Side-chain edits in an antibody Fv directed at nitrogen regulatory protein P-II

The surface covered by the binder was a largely helical patch of nitrogen regulatory protein P-II from Bacillota, rich in acidic side chains, with arginines and small hydrophobic residues among them. The binder was an antibody Fv made of a heavy chain (HC) and a light chain (LC), each numbered sequentially rather than by an antibody convention. All structures and binding changes described here were predicted by computation, and none was observed experimentally.

Target sequence: MNALFLILNETEALNSILEDFVEVGVHGATIIDSQGMGAALTMGDVPIFGGLMRVMHDNNRPYNKVIFTVIKDDRVLDAAVEVVNRHLGDMSKPGVGLMFSVPVNNVWGWTAPVNDD

Starting Fv: VH: EVQLVESGGDLVKPGGSLKLSCAASGFTISEDAMSWVRQTPDKRLEWVATIYAQTGSIYYPDTVKGRFTISRDNAKNTLYLQMSSLKSEDTAMYYCTRAEKISKYLPDGMDYWGQGTSVTVSS VL: NIMMTQSPSSLAVSAGEKVTMNCKSSQSLLNSDNQKNYLAWYQQKPGQSPKLLIYWASNRYSGVPDRFTGSGSGTDFTLTISSVQTEDLAVYYCHQDYKLDSQTFGGGTKLEIK

Modelled complex:
């Protein structure tokens, strides 16, 4: 059982990703508004000029979203990773985002379907 | 056209080792779930190993876990099965299979099978 | 492991007849999250590799004739051939992959044409 985390900088793709998640068997996810360290450093105590802010606003977003979900079935995890890759393409490109999975040992508050062993 | 061609089957003694290969063409092996399935002399089919496309997650039945290793070489578009500590029960025809699964509209079955490669484990 | 039991082990029919064969699992193959039964049917003609006929219990794979119909849910599944052709001489296997670490096949049903 794994938790899938997606740091999504291109937030316009969010709804399309969530729709395809449902189709492959991901029925719930948590979405958090977030800010990267680079955005925090540029907006803190540093004066911001209008021209610089326009370039940053037009080309790079100071805020992103973190989507996470716990996935029991690794077949669904594999499909969810494919959903993300189809919508976002090469994740190594600057400004796209980051995705990773974490093994989950224990979950409390999860109501599993009755179709267990 | 999708093709899967197995090779490397041989006669080996119990306790021996063997490496099977499956050369794939007509698709990219890293994009689909790949499996090994064997058919014993009594015509029973037995699942042996699966590797998933995106995560690379690997599964084995208890009968081969710890003795067999599935792997792939994406540059050669080739799937492998490394077998060790072979037993007479491992005597079978070994098939390489593909299951393309992108959405709920695609088959969840093994839609392509190779011709198989024969492994005999005998004294 | 999930046990898969096929019946009958063999049968012989005349061309044009209807054939029904069964597959039973020791536990339900229905995933309540996506409403799919992780059950497939394979055909193996003499001297050939197995071929996929039916996936998710009732969906025909591309190119499979309409005379092949999969049905059932949960633990009981049926493959029906509505009008058997001579080329349908084969062994038919059911297969489950409900659990990723426990895929199993049934023992097969051999179909012969009189």
């Amino acid at each position: 059982m794994n938790a899938l985390f997606l740091i999504l900088n291109e937030t316009e793709a969010l709804n399309s990703i969530l729709e395809d998640f449902v189709e492959v068997g991901v029925h719930g996810a948590t979405i958090i508004d977030s800010q990267g360290m680079g955005a925090a450093l540029t907006m803190g105590d540093v004066p911001i000029f209008g021209g610089l802010m326009r370039v940053m606003h037009d080309n790079n977003r100071p805020y992103n979203k973190v989507i996470f979900t716990v996935i029991k079935d690794d077949r669904v995890l594999d499909a969810a990773v494919e959903v993300v890759n189809r919508h976002l393409g090469d994740m190594s490109k600057p400004g796209v985002g980051l995705m990773f999975s974490v093994p989950v040992n224990n979950v409390w508050g999860w109501t599993a379907p009755v179709n267990d062993d | 056209e999708v093709q899967l061609v197995e090779s490397g089957g041989d006669l080996v003694k119990p306790g021996g080792s063997l490496k099977l290969s499956c050369a794939a063409s007509g698709f990219t092996i890293s994009e689909d779930a790949m499996s090994w399935v064997r058919q014993t002399p009594d015509k029973r089919l037995e699942w042996v190993a699966t590797i998933y496309a995106q995560t690379g997650s690997i599964y084995y039945p208890d009968t081969v876990k710890g003795r067999f290793t599935i792997s792939r070489d994406n540059a050669k578009n080739t799937l492998y099965l490394q077998m060790s500590s072979l037993k007479s029960e491992d005597t079978a025809m070994y098939y390489c299979t593909r299951a393309e699964k992108i959405s709920k509209y695609l088959p969840d079955g093994m839609d392509y099978w190779g011709q198989g490669t024969s492994v005999t484990v005998s004294s | 492991n999930i046990m898969m039991t096929q019946s009958p082990s063999s049968l012989a029919v005349s061309a044009g007849e209807k054939v029904t064969m069964n597959c039973k699992s020791s536990q339900s193959l229905l995933n309540s999250d996506n409403q799919k039964n992780y059950l497939a049917w394979y055909q193996q003609k003499p001297g050939q590799s197995p071929k996929l006929l039916i996936y998710w219990a009732s969906n025909r794979y591309s190119g499979v004739p309409d005379r092949f119909t999969g049905s059932g849910s949960g633990t009981d599944f049926t493959l029906t051939i509505s009008s058997v052709q001579t080329e349908d001489l084969a062994v038919y296997y059911c297969h489950q992959d409900y659990k990723l670490d426990s895929q199993t096949f049934g023992g097969g049903t051999k179909l012969e044409i009189k």

In the starting model, HC CDR-H2 lay along the target helix bearing D74, R75 and D78, while LC CDR-L3 held target R75 through a salt bridge and backbone hydrogen bonds. Each candidate was built on and compared with the baseline, the best design up to that point.

HC A53->P was predicted to be neutral. The alanine had only grazed target D78, and the proline ring rested against it more fully. CDR-H2 apparently tolerated the rigid residue, but the edit was not retained.

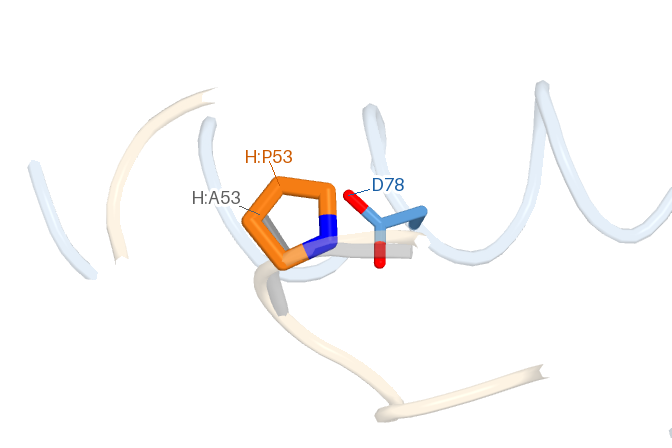
HC A53->P beside target D78, with the old side chain in gray, the new one in orange and target residues in blue. Dashes in these pictures mark polar contacts in a single prediction; the text goes by what most predictions agree on, which may be fewer bonds.

LC D33->Y scored below the baseline. The aspartate had formed a backbone hydrogen bond with target H27, whereas the tyrosine variant could not be placed reliably. A bulky ring may have suited this part of CDR-L1 poorly, though no contacts were available to confirm that.

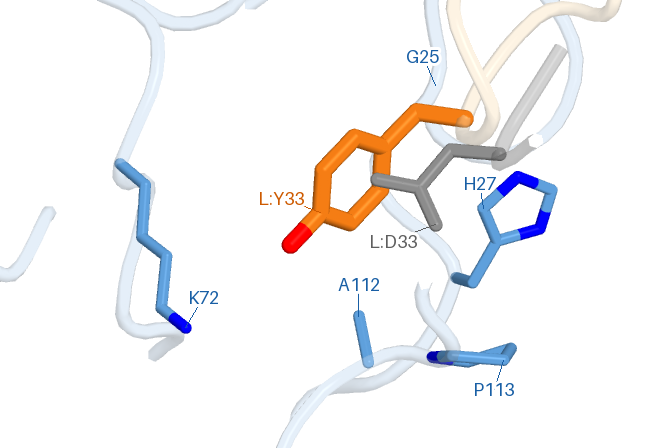
LC D33->Y with target G25, H27, A112 and P113.

LC D97->Y + Y98->F was a poorer predicted binder. Both positions kept their backbone hydrogen bonds to target R75, but the salt bridge from LC D97 disappeared. Leaving the arginine without that counter-charge was the likeliest cost, although the two edits were not separated.

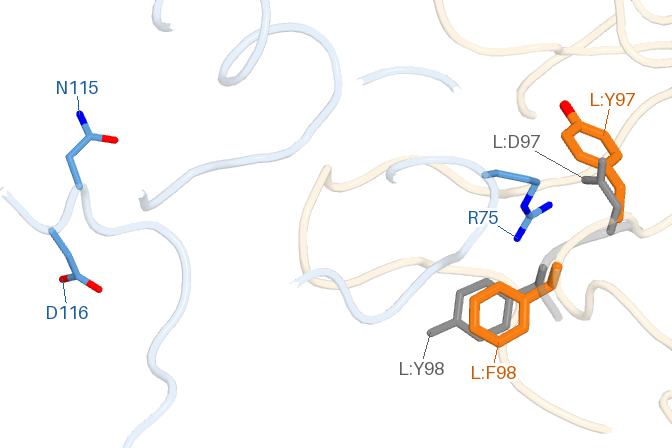
LC D97->Y + Y98->F with target R75, N115 and D116.

HC A53->E + LC S28->G was computed to be strongly unfavorable, and yielded no dependable model of the complex. LC S28 had made no stable contact, while HC A53 sat beside target D78. A glutamate there might have been repelled by the acidic helix, and the glycine might have loosened CDR-L1.

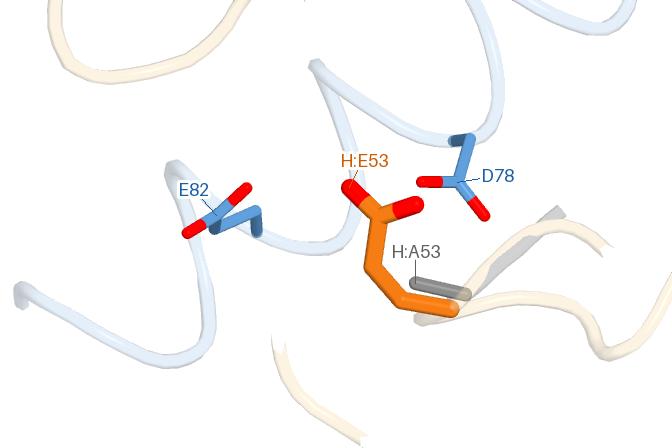
HC A53->E with target D78 and E82.

HC I102->T + D108->V + LC N31->D + Y98->T was inferior by the score. Neither HC position engaged the target before or after. LC D31 brought a negative charge close to target D73, which the asparagine had merely brushed, and LC T98 lost the tyrosine's backbone hydrogen bond to target R75. Either change could have contributed.

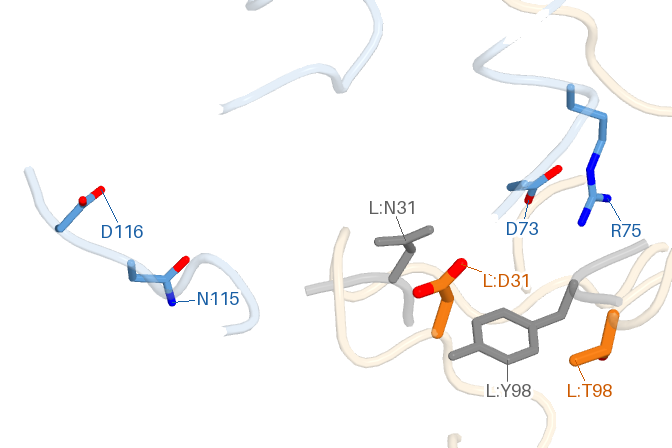
LC N31->D + Y98->T with target D73, R75, N115 and D116.

HC Y52->F was predicted to be beneficial and became the baseline. Both rings lay against target R75 and D78, suggesting that the aromatic face mattered and the hydroxyl was dispensable, perhaps even costly to bury. Elsewhere, HC L106 gained contact with target A79, and LC L100 lost contact with target D74.

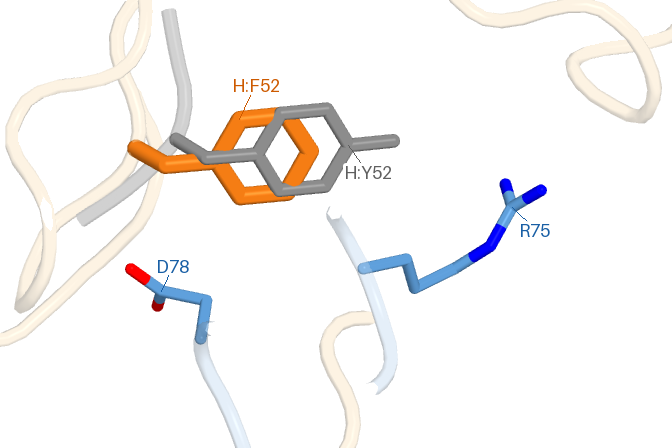
HC Y52->F with target R75 and D78.

HC F52->Y + LC Y61->E scored below this baseline. The restored tyrosine met the same two target residues, and LC L100 returned to target D74. LC position 61, in CDR-L2, had no persistent contact in either form. The result agreed with a preference for phenylalanine, though the glutamate may also have played a part.

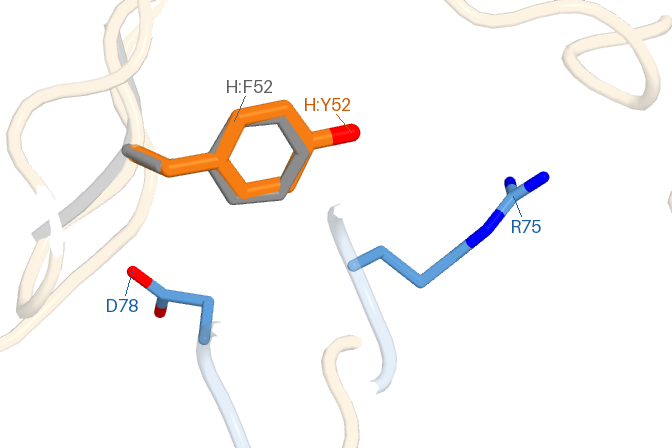
HC F52->Y with target R75 and D78.

HC G56->I + LC D97->P was predicted to be severely deleterious, and its binding geometry was uncertain. Proline removed the carboxylate that had paired with target R75 and could have distorted CDR-L3. Isoleucine put a branched side chain where glycine had just reached target D78, possibly straining CDR-H2.

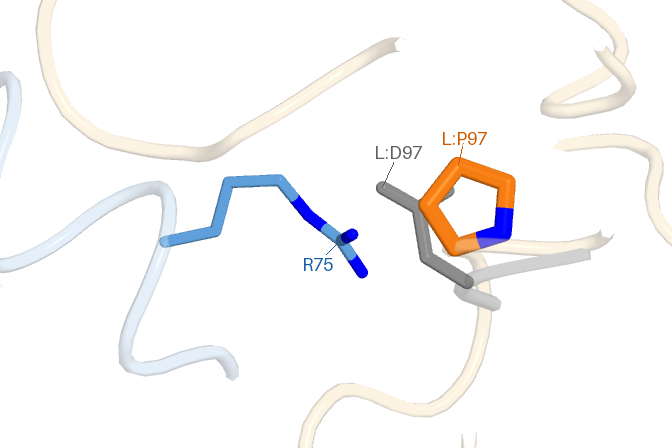
LC D97->P, superimposed on the earlier design's pose, with target R75.

HC S57->R scored level with the baseline and was set aside. Serine had scarcely reached target D74, whereas arginine lay against it, formed a salt bridge with it and hydrogen-bonded to target N2. HC L106 meanwhile lost target A79. The new polar contacts may only have repaid the cost of desolvating and ordering a long charged side chain.

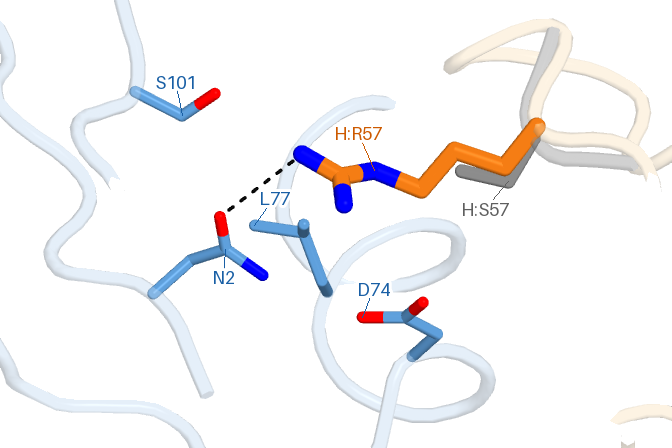
HC S57->R with target N2, D74, L77 and S101.

HC L106->I was also computed to be neutral, leaving the baseline unchanged. Both isomers covered target V24 and A79, so this hydrophobic spot seemed to accept either shape. LC D33 lost its backbone hydrogen bond to target H27 without an evident net penalty.

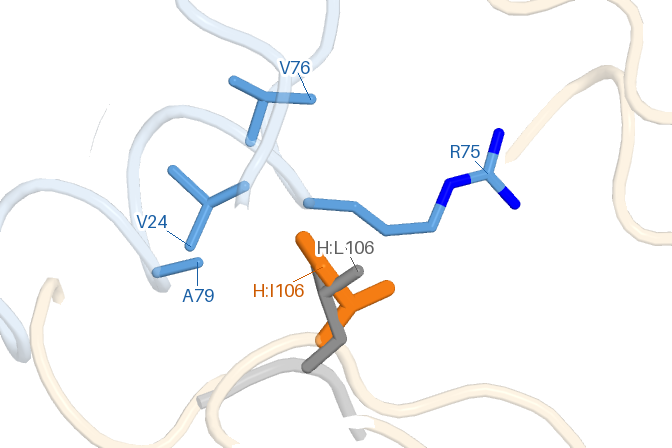
HC L106->I with target V24, R75, V76 and A79.

HC S57->R + Y59->H was superior by the score and was carried forward. The arginine again engaged target N2 and D74, and now leaned on L77 too. The histidine preserved the tyrosine's hydrogen bond and packing with target D74. HC A53 gained a backbone hydrogen bond to target D78, HC T55 reached V81 and LC L100 regained D74, while LC Y98 lost its bond to R75. Since arginine alone had been neutral, the smaller ring may have let CDR-H2 settle around it, but histidine was never tested alone.

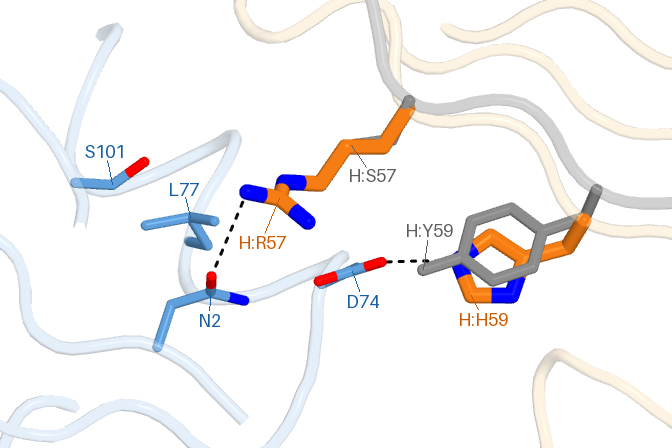
HC S57->R + Y59->H with target N2, D74, L77 and S101.

LC Q35->L + Y38->M left predicted binding about the same and was not adopted. Leucine skimmed target V114 and N115, where glutamine had had no lasting partner. Methionine gave up most of the tyrosine's contact with target R75, suggesting that this ring was not essential.

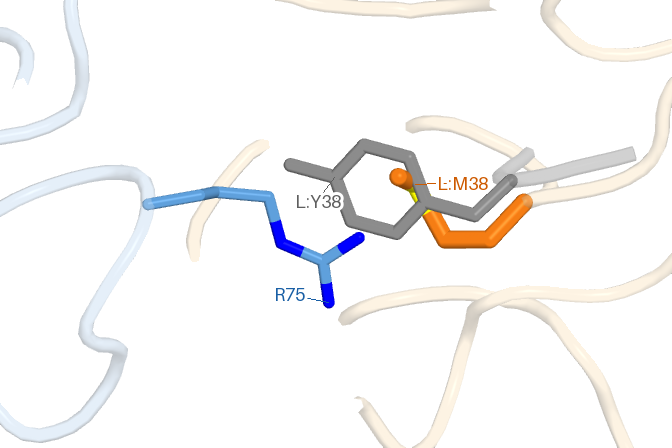
LC Y38->M with target R75.

HC A53->R + Y105->F + LC Y38->K + L100->P scored far below the baseline. HC R53 formed salt bridges with target D78 and E82 in place of a backbone hydrogen bond, and LC Y98 recovered its bond to R75. However, HC F105 lost the tyrosine's hydrogen bond to target D20 and its contact with A79, and HC T55 left V81. LC K38 set a positive charge beside target R75, and LC P100 traded D74 and R75 for D73. These losses plausibly outweighed the new ion pairs, but none was isolated.

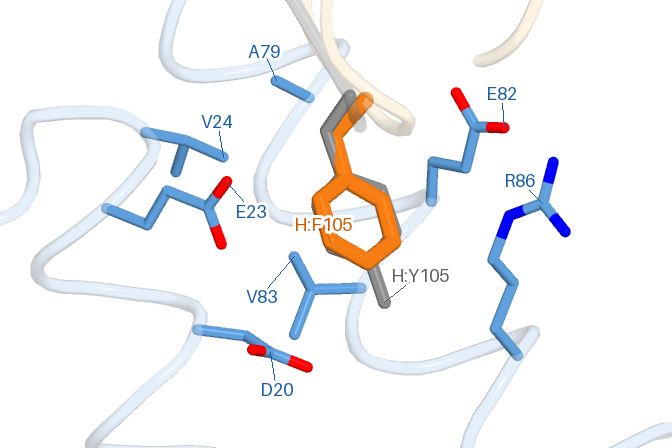
HC Y105->F with target D20, E23, V24, A79, E82, V83 and R86.

HC A53->P + LC N31->H + N34->L + Y38->M was a better predicted binder and was accepted. LC H31 hydrogen-bonded to target D73, where asparagine had lacked a stable contact. LC L34 settled against target R75 and V76, whereas its predecessor had only brushed H27. HC P53 exchanged a backbone hydrogen bond for packing on target D78, LC M38 again made little contact with R75, and LC Y98 regained its bond to R75. The proline and methionine had appeared in neutral candidates, so the histidine and leucine were the likelier contributors, although this remained an inference.

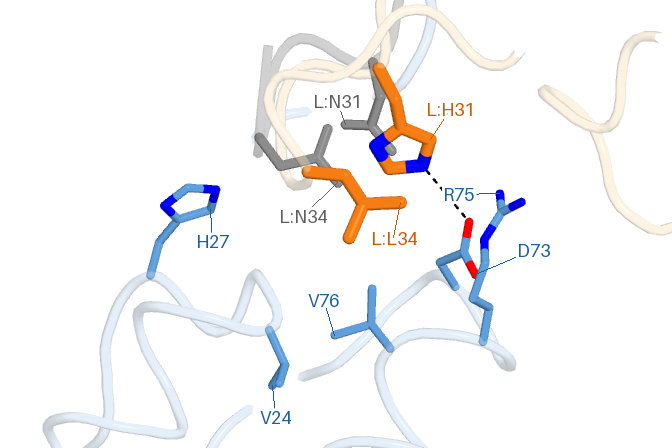
LC N31->H + N34->L with target V24, H27, D73, R75 and V76.

This last candidate was the best overall. It carried HC Y52->F + A53->P + S57->R + Y59->H + LC N31->H + N34->L + Y38->M, scored far above the starting design and had a confidently modelled interface.

Final Fv: VH: EVQLVESGGDLVKPGGSLKLSCAASGFTISEDAMSWVRQTPDKRLEWVATIFPQTGRIHYPDTVKGRFTISRDNAKNTLYLQMSSLKSEDTAMYYCTRAEKISKYLPDGMDYWGQGTSVTVSS VL: NIMMTQSPSSLAVSAGEKVTMNCKSSQSLLHSDLQKNMLAWYQQKPGQSPKLLIYWASNRYSGVPDRFTGSGSGTDFTLTISSVQTEDLAVYYCHQDYKLDSQTFGGGTKLEIK

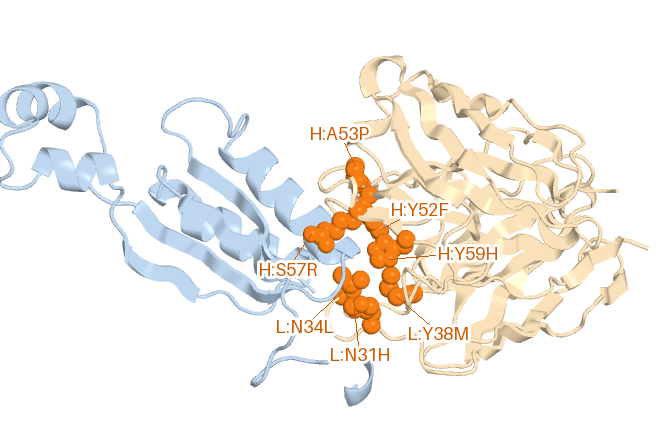
The final complex, with the target in pale blue, the binder in pale orange and side chains that differ from the start as orange spheres.

Overall, the predictions favored a binder that paired the charges of the main target helix while covering its nonpolar surface. Target R75 was best served by an acid at LC 97, backbone hydrogen bonds from CDR-L3, and hydrophobic cover from HC F52, LC L34 and LC L100. The acidic stretch from target D73 to E82 suited hydrogen-bonding or basic partners: LC H31 at D73, HC R57 with H59 at D74, HC Q54 and T55 at D78, and HC K101 at E82. In CDR-H3, HC Y105 supplied a broad ring and a hydroxyl for target D20, while leucine or isoleucine at HC 106 covered target V24. The predictions disfavored tyrosine at LC 33 and, on evidence from combined edits only, loss of LC D97, acids near target D73 or D78, lysine beside target R75, large charged residues at HC 53, bulk at HC 56 and proline in CDR-L3.